# Mutating a minibinder against a Hymenobacter STAS/SEC14 domain-containing protein

Target sequence: MQLPLPTLYFENKAGRLLEDPAGFLRAHWSEQERDELTFRALFNHMVQALRRHGWYRILIDQRQMRAFSTAEQQWIVQEWLPRAVTEGGYRFGAIVVSEDVFTRLATAYVTTSVQGLPLVYRTFTEEAAAVAWLRQQ

Starting binder: MDELEGFFSAKYAPHYYRYFKEEYPDIDELLEEIYEDYLKRYGGSKPSRKLRRKARRRVRKLRRYFDLYEALGV

A model of the two together, with the target as the first chain:
């Protein structure tokens, strides 16, 4: 039996958030240049979507994403991640990685900076593997 | 200052080292990928001699951090 397709929750220049019928959020980062407002809005809407559904898992598709700037990395680590956990219930992030090495390095800063949070990140080269892992969490 | 200059600082190097330990069989593969990507971003198809020297300096800086972390057992 085939599940229904994911539905759009939120979209701006930074990316799209989809609600997956399997019970997790999908964040698909855009290839477009972004500004601070659209960047932070996308992240803040992830928290709202998790709270709305009582969900705790996010698939993060970075295949088209422009690398996080150092300012963006700092905001994610210092401001967003603690709130995502405490307010959103965020527990498991599956990242579909970019082919761009600097994008992967910027993301590595974020995923290795979750010390002390009950949050687990895993990276994958294929979306199907990331989805399979999330479904087991 | 280019957009990637901060990436080569001591603040970020330990996180790259952890990524290397998980994702690459050896350090030279990661460092080569960083070198080539850097050149492509700023030099296109014909990177200048000056740009190649800059890229090598930055990659060597990361290599020194990684060698230190390996020696310390981090």
């Amino acid at each position: 039996m085939q599940l229904p397709l994911p539905t759009l929750y939120f979209e701006n220049k930074a990316g799209r958030l989809l609600e997956d019928p399997a019970g997790f959020l999908r964040a698909h980062w855009s290839e477009q240049e972004r500004d601070e407002l659209t960047f932070r809005a996308l992240f803040n809407h992830m928290v709202q979507a998790l709270r709305r559904h009582g969900w705790y898992r996010i698939l993060i598709d970075q295949r088209q994403m422009r690398a996080f700037s150092t300012a963006e990395q700092q905001w994610i680590v210092q401001e967003w991640l603690p709130r995502a956990v405490t307010e959103g219930g965020y527990r498991f992030g599956a990242i579909v990685v970019s082919e761009d090495v600097f994008t992967r390095l910027a993301t590595a800063y974020v995923t290795t900076s979750v010390q002390g949070l009950p949050l687990v990140y895993r990276t994958f080269t294929e979306e199907a593997a990331a989805v399979a892992w999330l479904r087991q969490q | 200052m280019d957009e990637l200059e901060g990436f080569f600082s001591a603040k970020y190097a330990p996180h790259y080292y952890r990524y290397f330990k998980e994702e690459y069989p050896d350090i030279d593969e990661l460092l080569e990928e960083i070198y080539e990507d850097y050149l492509k971003r700023y030099g296109g198809s014909k990177p200048s001699r000056k740009l190649r020297r800059k890229a090598r300096r930055r990659v060597r800086k990361l290599r020194r951090y990684f060698d230190l972390y390996e020696a310390l057992g981090v």

Every structure and effect described here comes from comparing computed models of the complex, and none was measured.

Trial 1. Binder proline 25 to aspartate and glutamate 70 to alanine were evaluated together. The variant was predicted to bind more strongly than the start and became the running best. Neither position, one in a loop and one in helix 4, held a steady target contact before or after, so the contacts do not explain the gain.

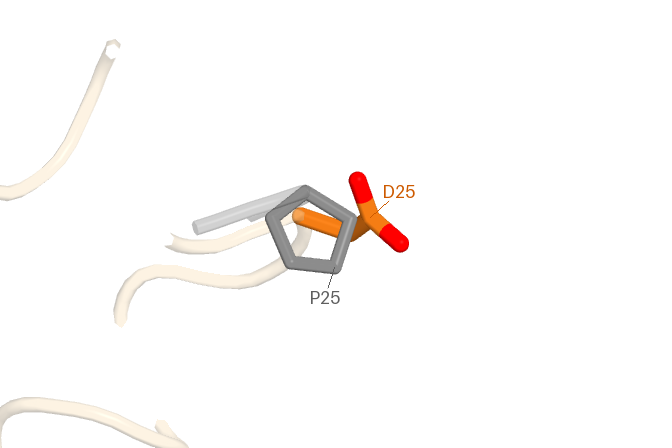
Proline 25 to aspartate, with the old side chain gray and the new one orange; target residues, blue elsewhere, are too distant to appear. Only one of the repeated predictions is pictured each time, with dashes for its possible hydrogen bonds; the text counts only contacts that most of the models share.

Trial 2. Carrying leucine 4 to proline and lysine 11 to leucine, the binder was predicted to bind far worse than the running best. Pro4 still rested on target Phe102, while Leu11 lost the lysine's faint contacts with target Gln74 and Tyr109. Proline lacks a backbone NH and may have unsettled helix 1.

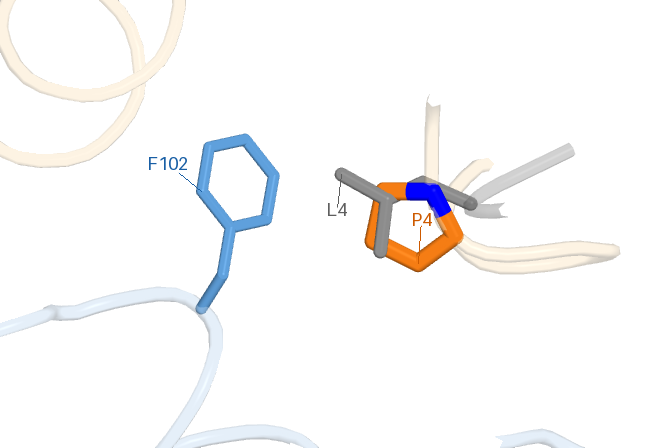
Leucine 4 to proline beside target Phe102.

Trial 3. The binder with tyrosine 12 to leucine and tyrosine 38 to valine was predicted to underperform the running best badly. Tyr12 had lain against target Thr70 and Tyr109 and hydrogen-bonded to Gln74, while binder Tyr38 had met target Phe102. The variant could not be placed reliably, perhaps because smaller aliphatic side chains could not replace both rings.

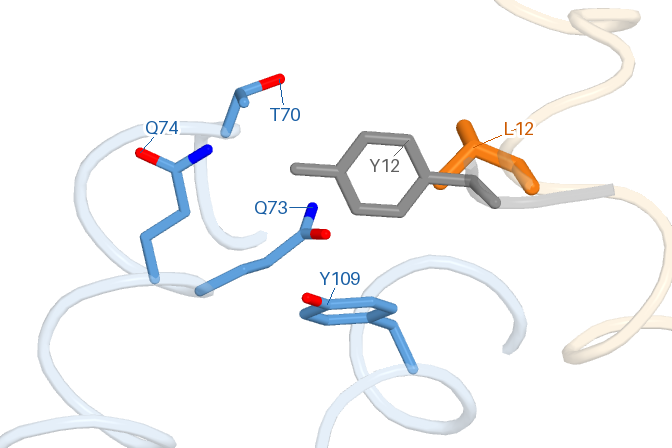
Tyrosine 12 to leucine near target Thr70, Gln74 and Tyr109.

Trial 4. Versus the running best, the variant with glutamate 33 to isoleucine and aspartate 37 to isoleucine was modelled as much the weaker binder. Its placement was uncertain. In helix 3, Glu33 had formed a salt bridge with target Arg104, and Asp37 a hydrogen bond to the backbone of target Val101. An isoleucine side chain can do neither, which may explain the loss.

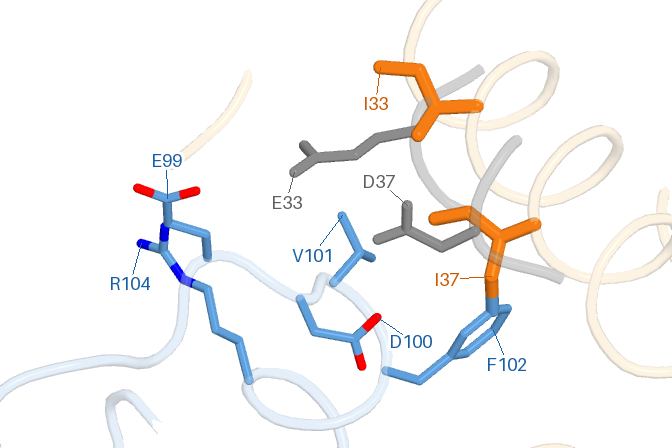
Glutamate 33 and aspartate 37 to isoleucine near target Asp100, Val101, Phe102 and Arg104.

Trial 5. Isoleucine 34 to arginine was evaluated with arginine 41 to glutamate. Predicted binding was far weaker than for the running best, with no dependable binding mode. Ile34 had nestled among target Val101, Phe102 and Leu105, whereas Arg41 had only grazed target Ala67. A charge in that greasy patch is the likelier, though unproven, cause.

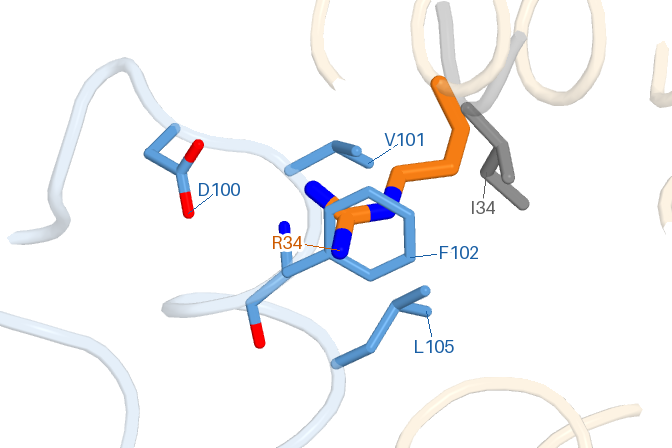
Isoleucine 34 to arginine, overlaid on the earlier design's pose, with target Val101, Phe102 and Leu105.

Trial 6. Carrying phenylalanine 7 to tryptophan and tyrosine 12 to leucine, the binder was expected to bind far worse than the running best. Phe7 had fitted against target Thr70, Phe102 and Ala106. Tryptophan may have been too bulky there, but no reliable complex emerged, and losing binder Tyr12 could have sufficed.

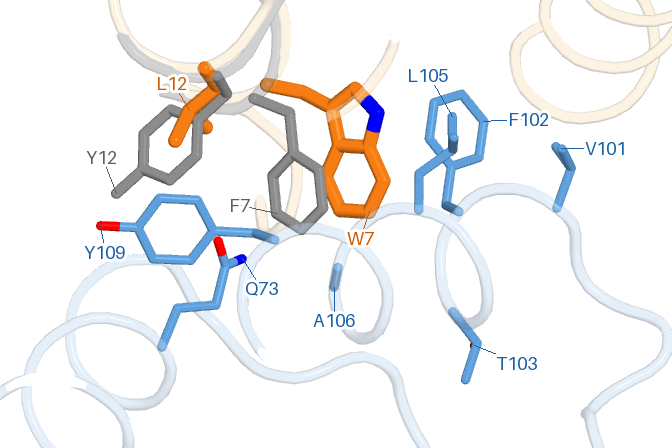
Phenylalanine 7 to tryptophan and tyrosine 12 to leucine near target Phe102, Ala106 and Tyr109.

Trial 7. The binder with glycine 6 to asparagine and lysine 11 to leucine fell far short of the running best in predicted binding. Its position on the target was unresolved. Gly6 had only brushed target Thr70, and Lys11 was similarly peripheral, so the old contacts do not account for such a drop.

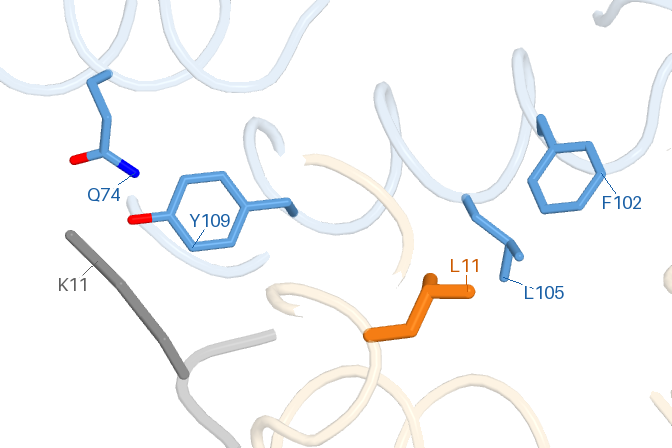
Lysine 11 to leucine, overlaid on the earlier design's pose, with target Gln74 and Tyr109.

Trial 8. Against the running best, the variant with lysine 11 to serine and aspartate 37 to tyrosine was computed to be far weaker. Ser11 made no lasting contact. Tyr37 hydrogen-bonded to target Asp100 and still covered Val101 and Phe102, but the aspartate's bond to the Val101 backbone was gone. That bond may matter more than added bulk.

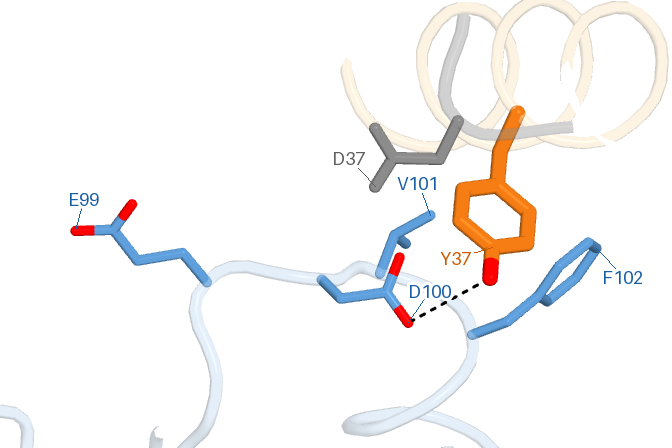
Aspartate 37 to tyrosine beside target Asp100, Val101 and Phe102.

Trial 9. Leucine 4 to alanine was evaluated with tyrosine 24 to methionine. This binder was predicted to bind much more weakly than the running best. Ala4 no longer reached target Phe102, and Met24, lacking a hydroxyl, lost the loop's hydrogen bond to target Arg104. Binder Tyr19 also left Arg104 for target Thr123. Either mutation could have been responsible.

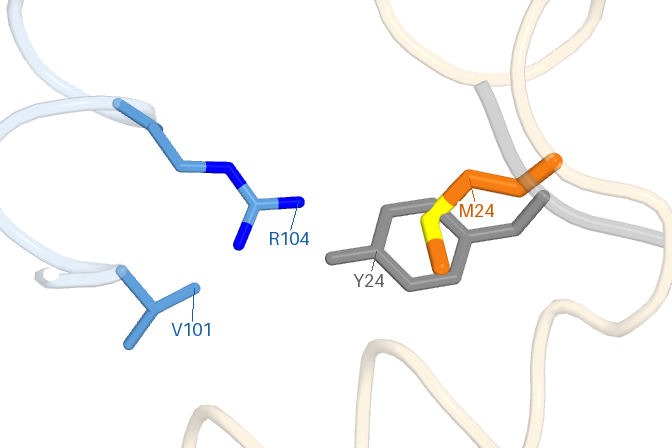
Tyrosine 24 to methionine near target Val101 and Arg104.

Trial 10. Carrying phenylalanine 7 to alanine and tyrosine 12 to glutamate, the binder was predicted to bind far worse than the running best. No trustworthy arrangement was found. Removing both rings probably stripped away too much packing against target Thr70, Phe102, Ala106 and Tyr109.

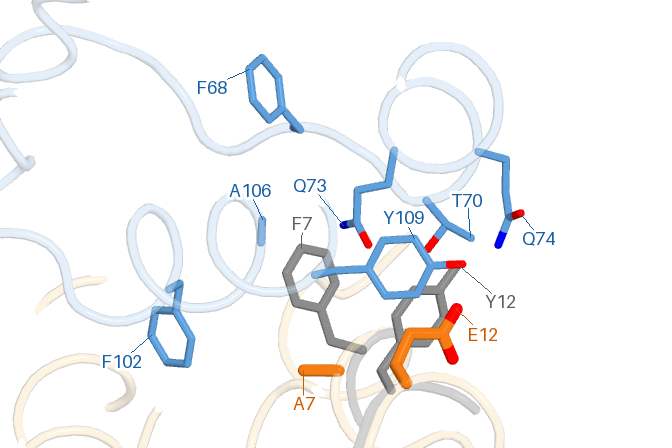
Phenylalanine 7 to alanine and tyrosine 12 to glutamate near target Thr70, Phe102 and Tyr109.

Trial 11. The binder with histidine 15 to threonine and tyrosine 38 to phenylalanine roughly matched the running best in predicted binding and was not kept. Thr15 gave up packing and a hydrogen bond with target Thr112, but stayed on Tyr109 and picked up Ala108. Phe38 still met target Phe102, suggesting the tyrosine's hydroxyl was dispensable.

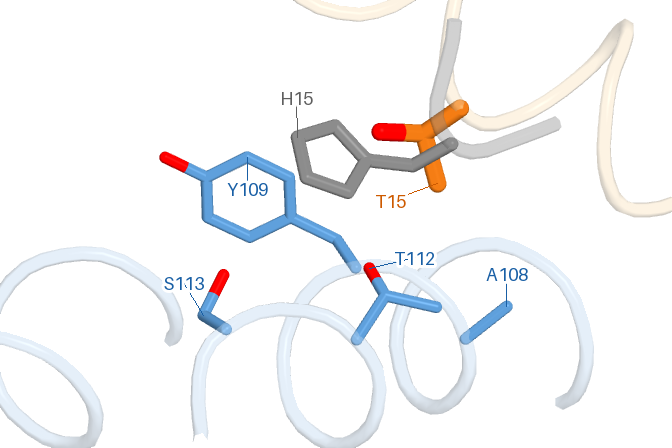
Histidine 15 to threonine beside target Ala108, Tyr109 and Thr112.

Trial 12. Versus the running best, the variant with phenylalanine 7 to tyrosine and lysine 11 to glutamate was modelled as the stronger binder, and both mutations were kept. Tyr7 preserved the ring's packing and added hydrogen bonds to target Gln73 and the Phe68 backbone. Glu11 turned glancing contacts with target Gln74 and Tyr109 into hydrogen bonds. Either set of bonds could have helped.

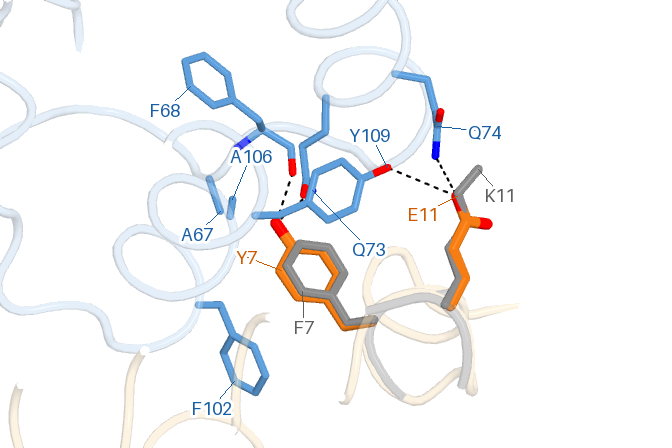
Phenylalanine 7 to tyrosine and lysine 11 to glutamate near target Phe68, Gln73, Gln74 and Tyr109.

Trial 13. Histidine 15 to phenylalanine was evaluated with glutamate 23 to histidine. This binder was predicted to bind more strongly than the running best and replaced it. Phe15 lay on target Tyr109 and Thr112 without histidine's hydrogen bond, and His23 lost a slight contact with target Thr123. Binder Glu11 also lost its bond to Tyr109. A more hydrophobic ring at position 15 may have outweighed these losses.

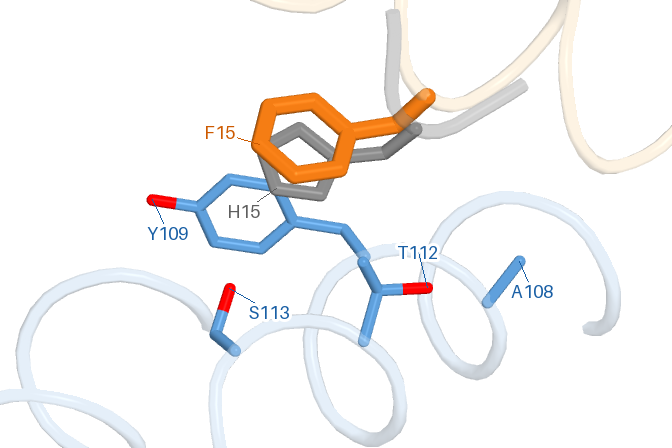
Histidine 15 to phenylalanine beside target Ala108, Tyr109 and Thr112.

Trial 14. Carrying tyrosine 16 to valine and glutamate 22 to alanine, the binder was expected to bind better than the running best and was carried forward. In helix 2, Val16 only skimmed target Leu105, where tyrosine had packed, and position 22 stayed out of contact. Binder Tyr7 gained a hydrogen bond to the target's Phe102 backbone, and Tyr12 switched its bond from target Gln74 to Gln73. The smaller valine may have let the interface resettle.

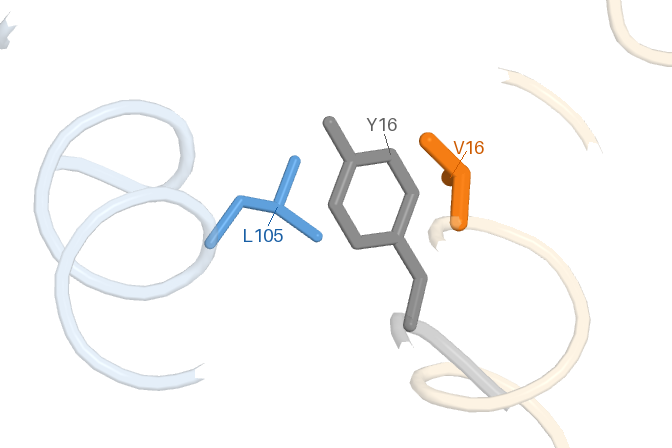
Tyrosine 16 to valine beside target Leu105.

Trial 15. The binder with glycine 6 to threonine and tyrosine 19 to leucine was predicted to trail the running best by a wide margin. Position 6 remained at the fringe of target Thr70. Tyr19 had spanned target Leu105 and Ala108, but leucine reached only Leu105, and binder Tyr7 came off Thr70. The thinner packing plausibly contributed.

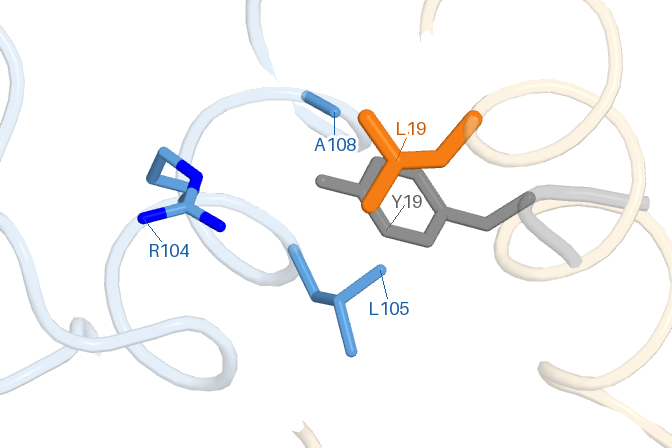
Tyrosine 19 to leucine near target Arg104, Leu105 and Ala108.

Trial 16. Against the running best, the variant with phenylalanine 15 to isoleucine and tyrosine 24 to glutamate was computed to be a far weaker binder. Phe15 had by now covered target Leu105, Ala108 and Tyr109, and isoleucine kept only Tyr109. Glu24, despite its complementary charge, did not take over the bond to target Arg104. Both losses may have counted.

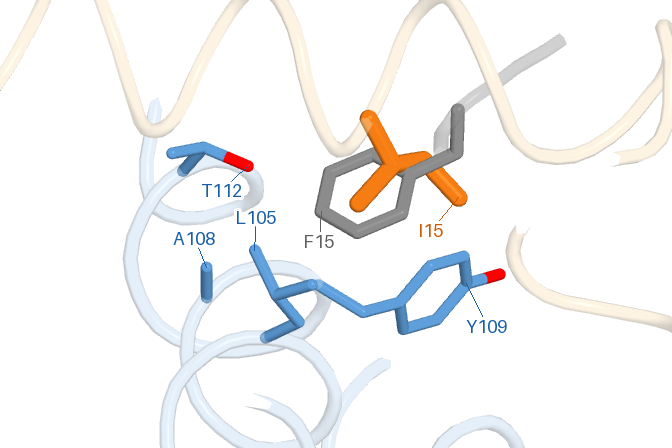
Phenylalanine 15 to isoleucine near target Leu105, Ala108 and Tyr109.

Trial 17. Leucine 4 to methionine was evaluated with phenylalanine 15 to valine. This binder was predicted to bind more weakly than the running best. Met4 held target Phe102 and added Ala67, but Val15 retained only target Tyr109. New contacts from binder Val16 and Tyr19 apparently did not make up for the missing ring.

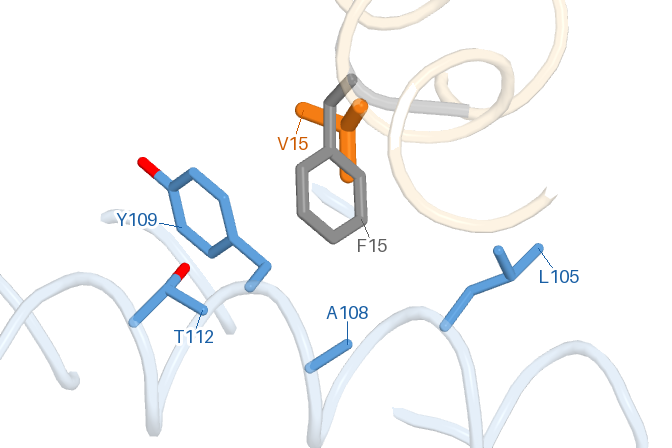
Phenylalanine 15 to valine near target Leu105, Ala108 and Tyr109.

The overall best was the design from trial 14, which combined the mutations of trials 1, 12, 13 and 14 and was predicted to bind far better than the start.

Final binder: MDELEGYFSAEYAPFVYRYFKAHYDDIDELLEEIYEDYLKRYGGSKPSRKLRRKARRRVRKLRRYFDLYAALGV

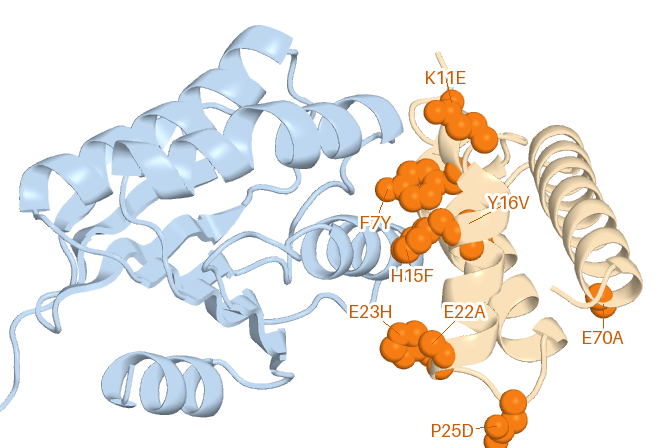
The final complex, with the target pale blue, the binder pale orange and the side chains that differ from the start as orange spheres.

Because mutations came in pairs, preferences at single positions are inferences. The predictions favor hydrophobic cover for target Val101, Phe102, Leu105, Ala108 and Tyr109. Binder Leu4, Tyr7, Phe8, Ile34 and an aromatic residue at 38 surrounded Phe102, while rings at binder positions 12, 15 and 19 covered the stretch from Leu105 to Tyr109. Position 16 could be small.

Around that core, the predictions favor specific polar partners: binder Tyr7 for target Gln73 and nearby backbone, binder Tyr24 and Glu33 for target Arg104, and binder Asp37 for the target's Val101 backbone, along with glutamate at binder position 11. They argue against proline or alanine at 4, leucine or serine at 11, a charge at 34, replacing the acids at 33 and 37, and trading the rings at 7, 12, 19 and 24, or Phe15, for nonaromatic side chains.